Student: What surface does this minibinder cover on its target, bacterial RNA pyrophosphohydrolase?

Target: MTDETKSTLPYRPCVGVMLVNPHGLVFVGRRTDRQDTTEGRGDWWQMPQGGIDPGEAPDVAARRELYEETGVQSAELIGESRDWYHYDLPAELVGIAWKGRYCGQRQKWFVARFDGEESEIDLDGRPDHDAEFDAWQWVALETLPELIVPFKRDVYTRLVDEFAPLVQTLRS

Starting binder: QSRAEEVMAELKERFRRASPGELPEFARRLRRLYLILRDLPPDPDEDFEEFLERLAERVERAIEEEERRRAQ

Folding the sequences together gives this model.
Amino acid sequence: MTDETKSTLPYRPCVGVMLVNPHGLVFVGRRTDRQDTTEGRGDWWQMPQGGIDPGEAPDVAARRELYEETGVQSAELIGESRDWYHYDLPAELVGIAWKGRYCGQRQKWFVARFDGEESEIDLDGRPDHDAEFDAWQWVALETLPELIVPFKRDVYTRLVDEFAPLVQTLRS
Amino acid sequence: QSRAEEVMAELKERFRRASPGELPEFARRLRRLYLILRDLPPDPDEDFEEFLERLAERVERAIEEEERRRAQ
């Protein structure tokens, strides 16, 4: 048990993608691993995200994760977050998850303009990749914090604030 | 079943045997933990049994600390 070392652990590097269509709406997917609870089915909708491989540049990871989770290739990265967003592990998991290597995740976020037809979107996994989402939809930017699982709500609220000016330029 | 669902089922069974009464705060903590765990990809080197044992110990300790705070 090494309580002092928890504050010095690094964050696991990840990326996220805010995919925006020509109407200024944002792509969200429904996770396939959702749980039925006594409060009803937890249908949480999230933007594509995933880990950065060793040696992989964040923008390369963003395109790879977007493709792996949605099939989308017809997209242009048009913006990125000023800084990394952080999710801390709860105390129960620090020192246990990921063999104690990380204290949480840090995510670099990108805005991608979708330039393809909706028929390009294909949630069925690639041959060697399990499906991340079982449904998708376009939503208004402002609704994102209410759709995501509660522990990510603060990060999603900050993402909406940061990217709203850019997304508004696409709504014209 | 996902890894997170398997962990939750095992923890619930262990605490059912040790505490036959209802523990609503324990259920809330497990639900929160489940939602976080399903977001975390497993480490490829993870020993699942060791992971479960260590996690159960941490959850028990957290519950005991909360009960101590409420008693004061």

Tutor: It covers a hydrophobic patch including target P90, L93, I96, W98 and F151, bordered by charged R31, E92, R101 and K152. The binder uses its second helix, the following loop and its third helix. All structures and outcomes here are computed, with no measured affinity behind them.

Student: What happens with R29I, I36K, R38K and D45G?

Tutor: This mutant is predicted to destabilize the complex greatly. On helix 2, R29 forms a salt bridge with target E92, I36 lies against target P90 and F151, and R38 meets target R31 and D33. Loop residue D45 grazes target K99. No reliable pose emerges after the swaps, perhaps because K36 would bury a charge. The starting design remains the baseline.

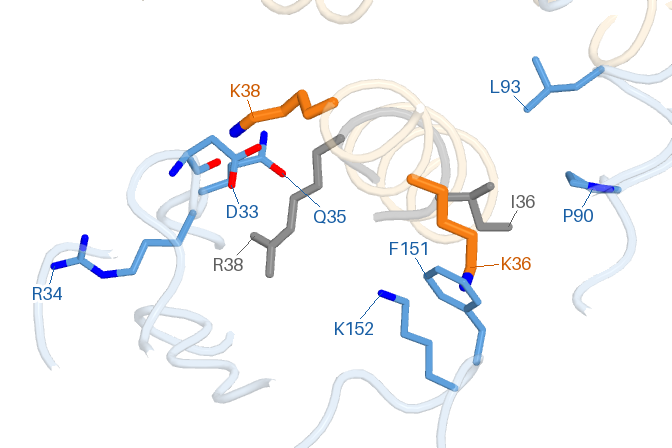
R38K and I36K overlaid on the earlier pose near target D33, P90 and F151, with old side chains gray, new ones orange and target residues blue. Here and below, any dashes link polar atoms that lie close in one sampled model; a bond that most other predictions lack is treated as absent in the text.

Student: And Q1M, A4R, I36V and R58L?

Tutor: This mutant is expected to enhance affinity greatly, and becomes the baseline. The pose shifts. The smaller V36 keeps target P90 and F151 and adds Y87 and L93, suggesting a better fit. On helix 1, R4 and R3 now hydrogen-bond to the backbone of target I96 and V94, respectively. Binder M1 stays free, L58 gives up arginine's bonds to target A91 and V94, and the binder loop loses contacts with target L89 and W98. No single swap can claim the credit.

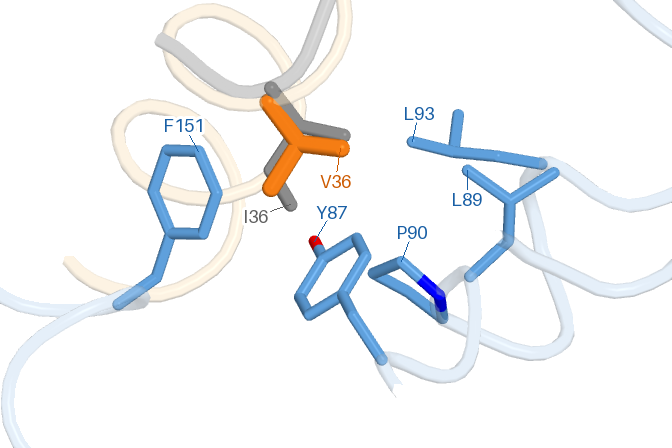
I36V beside target Y87, P90, L93 and F151.

Student: What about R3M with R38V?

Tutor: Binding is much less likely, by the model. Methionine's side chain cannot replace R3's hydrogen bond to target V94, while R38 only brushes target R31 and D33. The mutant's placement is uncertain, and either swap could matter.

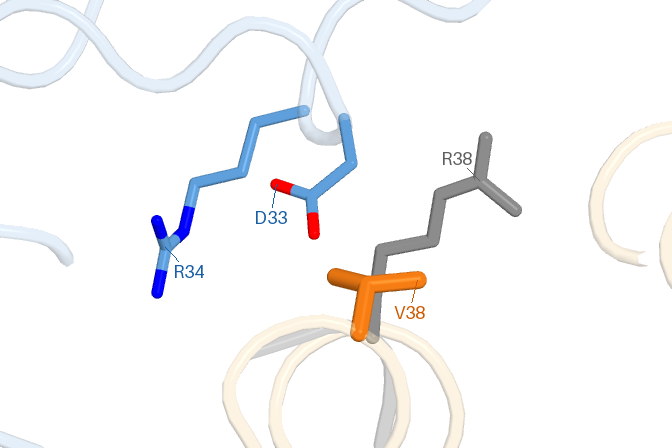
R38V near target D33 and R34.

Student: How do R31M and V36I fare?

Tutor: They are expected to reduce affinity sharply. In the baseline, binder R31 rests against target E39, and V36 fills the hydrophobic patch. The new contacts are unresolved, but isoleucine may crowd the shifted interface, and methionine removes a charge complementary to E39.

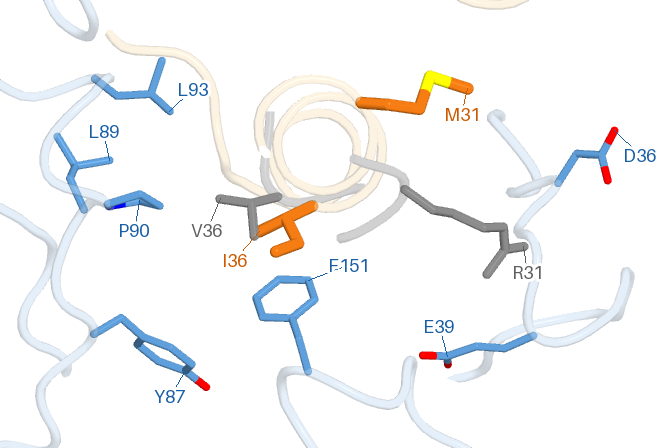
V36I and R31M with target E39, Y87, L93 and F151.

Student: What do R32H and Y34L do?

Tutor: They are predicted to stabilize the complex and are carried forward. On helix 2, R32 only skims target F151, whereas H32 packs against it, plausibly because the rings suit each other. Neither Y34 nor L34 steadily touches the target, and binder E60 leaves target T38. Neither swap is isolated, so the credit is uncertain.

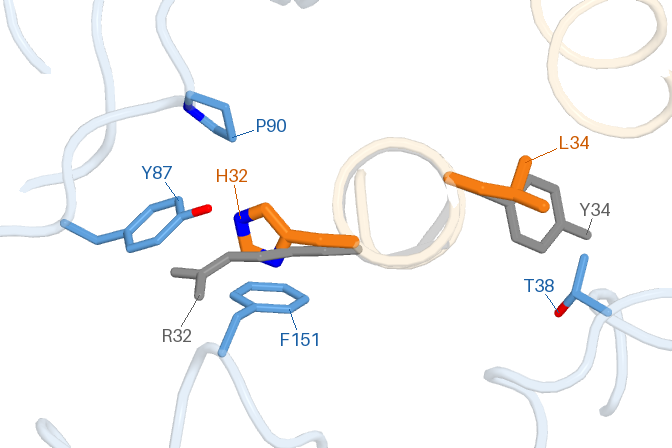
R32H and Y34L with target T38, Y87, P90 and F151.

Student: And L33R with L37F?

Tutor: This mutant is far less likely to bind, by the model. Both helix 2 leucines touch target L93, with L33 also reaching P90 and E92. There is no dependable new pose. Charge and extra bulk may each fit poorly on this largely nonpolar surface.

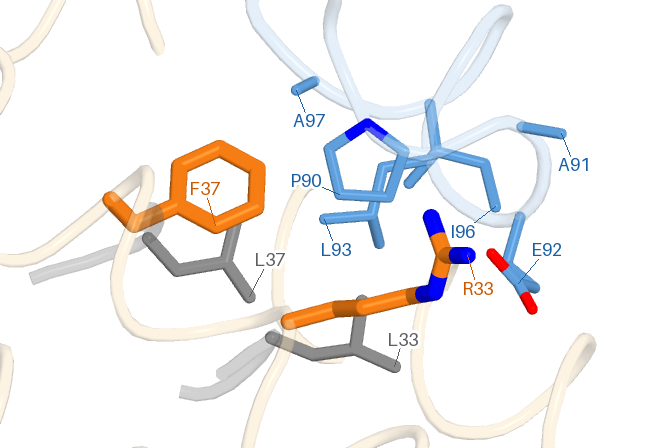
L33R and L37F around target P90, E92 and L93.

Student: What of L11Y, R29Q, R38Y and F48W?

Tutor: Strong destabilization of the complex is predicted. Glutamine cannot keep R29's salt bridge to target E92. F48, on helix 3, leans on target I96, while binder L11 and R38 make only glancing contacts. The mutant's position is unclear, and the effects cannot be separated.

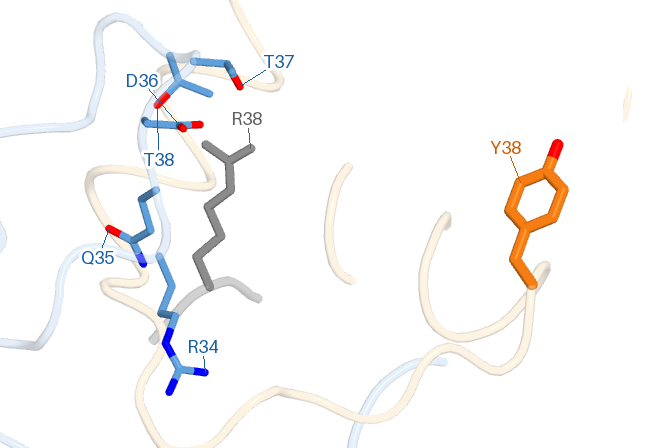
R38Y overlaid on the earlier pose near target R34, Q35 and D36.

Student: How about R14N and L40E?

Tutor: They are expected to reduce affinity greatly. R14 on helix 1 pairs with target E92, and L40 in the loop sits against target W98. The model settles on no arrangement for the mutant, but asparagine lacks the charge for that pairing, and glutamate is probably a poor partner for the aromatic surface.

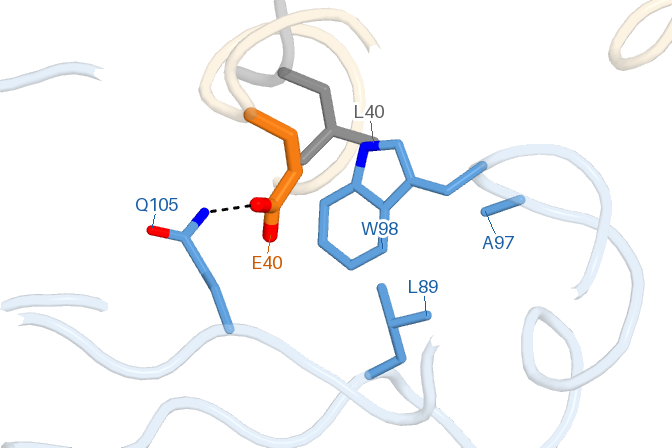
L40E near target L89, A97 and W98.

Student: What follows from L11Y with R29K?

Tutor: The pair is predicted to destabilize the complex severely. K29 preserves the salt bridge to target E92, and Y11 grazes E92 as leucine does, so direct contacts do not explain it. Elsewhere, binder R14 loses target E92 and binder R3 loses its bond to target V94, suggesting that helix 1 is disturbed.

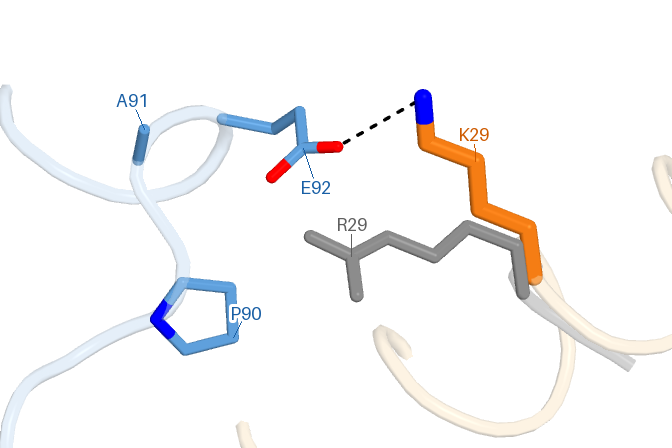
R29K beside target P90, A91 and E92.

Student: What about L33Y and R38Y?

Tutor: By the model, this mutant is much less likely to bind. L33 nestles against target P90, E92 and L93, while R38 skims target R31, R34 and D36. No trustworthy pose results, possibly because tyrosine is too large for position 33.

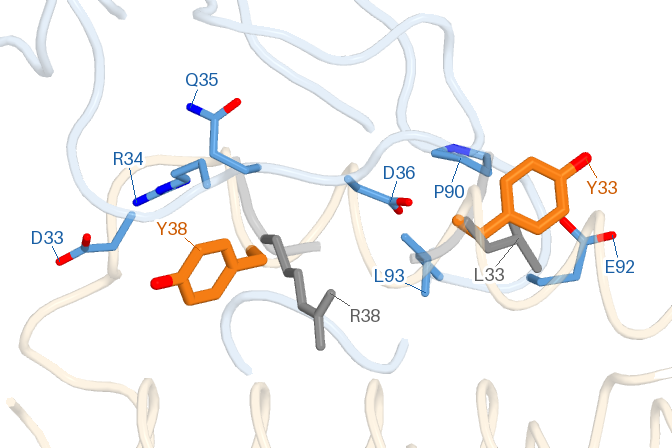
R38Y and L33Y near target R34, D36, P90 and L93.

Student: And F48R with R54K?

Tutor: These swaps are expected to enhance affinity, and join the baseline. On helix 3, position 48 trades packing on target I96 for light contact with A97 and W98, while position 54 stays unengaged. The benefit may be indirect: binder V36 regains target Y87, L37 reaches target A97, and P41's backbone bonds to target W98. However, R4 loses its bond to target I96, and L35 leaves target F151.

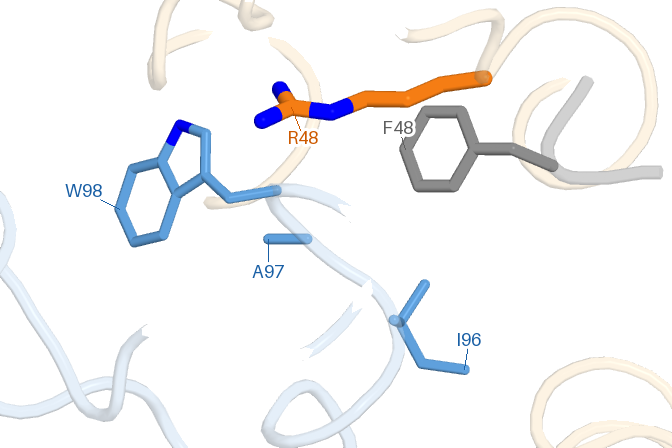
F48R beside target I96, A97 and W98.

Student: What happens with V36I, P41A, D45E and R48A?

Tutor: Together they are expected to reduce affinity greatly. I36 lacks valine's contact with target Y87, and A48 makes no lasting contact. In the loop, the backbone bond to target W98 passes from position 41 to L40. E45 keeps target K99, but both it and binder D43 lose target R101. Poorer packing and lost charge pairing may both contribute.

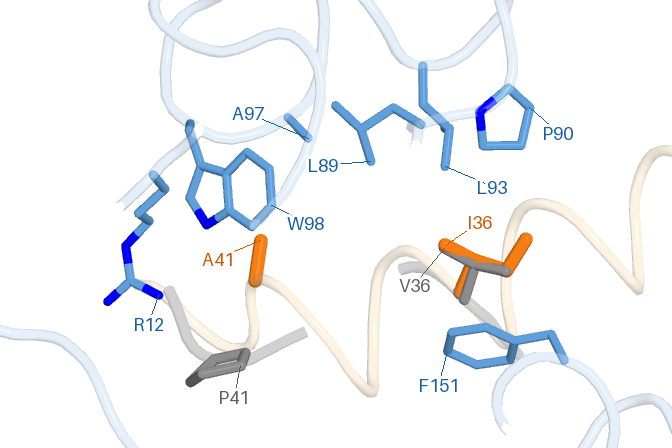
V36I and P41A with target P90, L93, W98 and F151.

Student: How do F15I and R38E fare?

Tutor: They are predicted to destabilize the complex strongly. F15, on helix 1, has no persistent target contact, but R38 now lies against target Q35 and hydrogen-bonds to the backbone of target D36. The mutant cannot be placed reliably. Glutamate may be repelled by this acidic target loop.

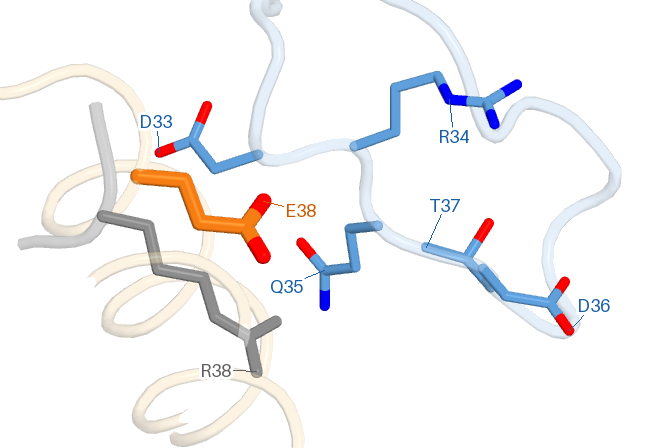
R38E near target D33, Q35 and D36.

Student: And H32Y, R38Q, F51H and E66A?

Tutor: Binding becomes far less likely, by the model. Y32 keeps target F151 and adds P90, while Q38 exchanges arginine's contacts for a backbone bond to target R31. On helix 3, H51 loses phenylalanine's packing against target I96, and position 66 stays free. Contacts with target Y87, A97 and R101 also disappear, and these losses plausibly outweigh the gains.

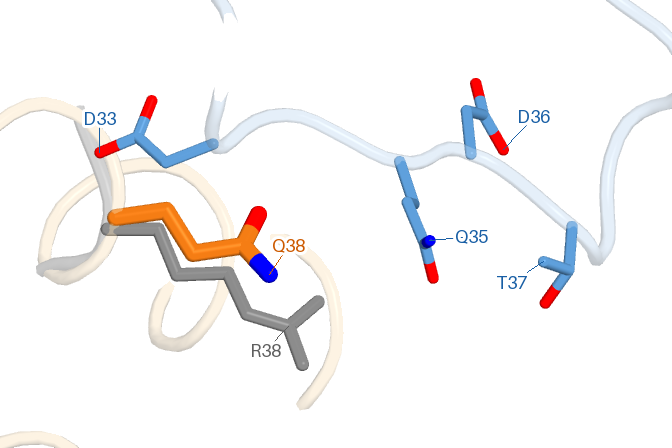
R38Q beside target D33, Q35 and D36.

Student: What of E5G with R38E?

Tutor: A large reduction in affinity is expected, with no clear pose. Binder E5 does not steadily touch the target, though glycine could loosen helix 1. R38E again removes the arginine that meets target Q35 and D36. Its recurrence suggests that negative charge is unwelcome here, although it never appears alone.

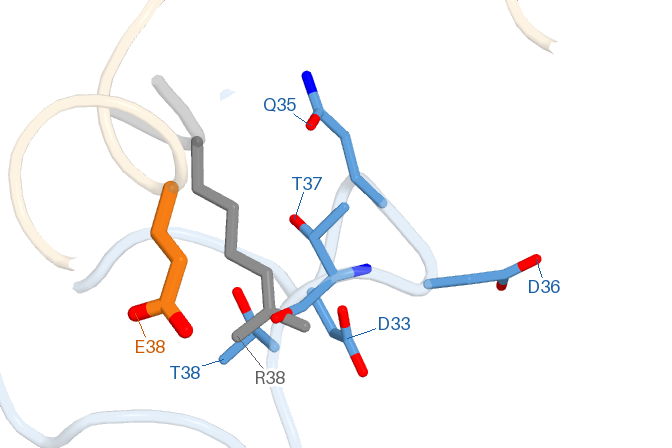
R38E with target D33, Q35, D36 and T38.

Student: Which design comes out best, and what does this target want?

Tutor: The best carries Q1M, A4R, R32H, Y34L, I36V, F48R, R54K and R58L, which together are expected to enhance affinity greatly over the start.

Final binder: MSRREEVMAELKERFRRASPGELPEFARRLRHLLLVLRDLPPDPDEDREEFLEKLAELVERAIEEEERRRAQ

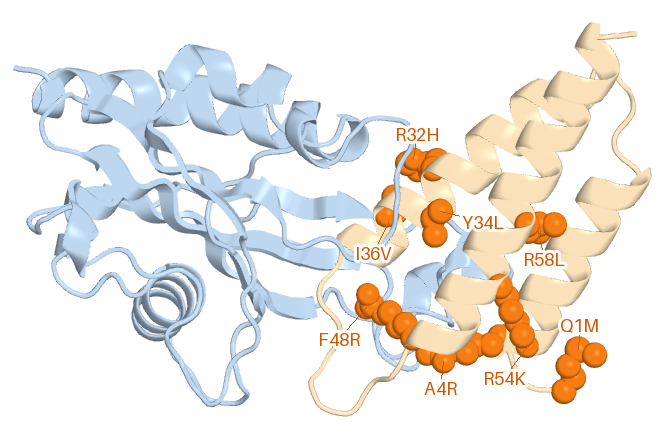
The final complex, with the target pale blue, the binder pale orange and side chains that differ from the start as orange spheres.

The predictions favor a compact nonpolar center: binder V36 against target Y87, P90, L93 and F151, flanked by leucines at 33 and 37. Binder H32 covers target F151, L40 covers target W98, and V7 and F51 cover target I96.

Around the rim, they favor complementary charges: binder R14 and R29 for target E92, D39 for target R31 and K152, and D43 and D45 for target R101 and its basic neighbors. Arginines at 3 and 38 supply hydrogen bonds to the target backbone.

They disfavor charge or extra bulk in the nonpolar center, an acid at 38, and loss of the rim's salt bridges. Because every mutant combines swaps, each single-position preference remains an inference.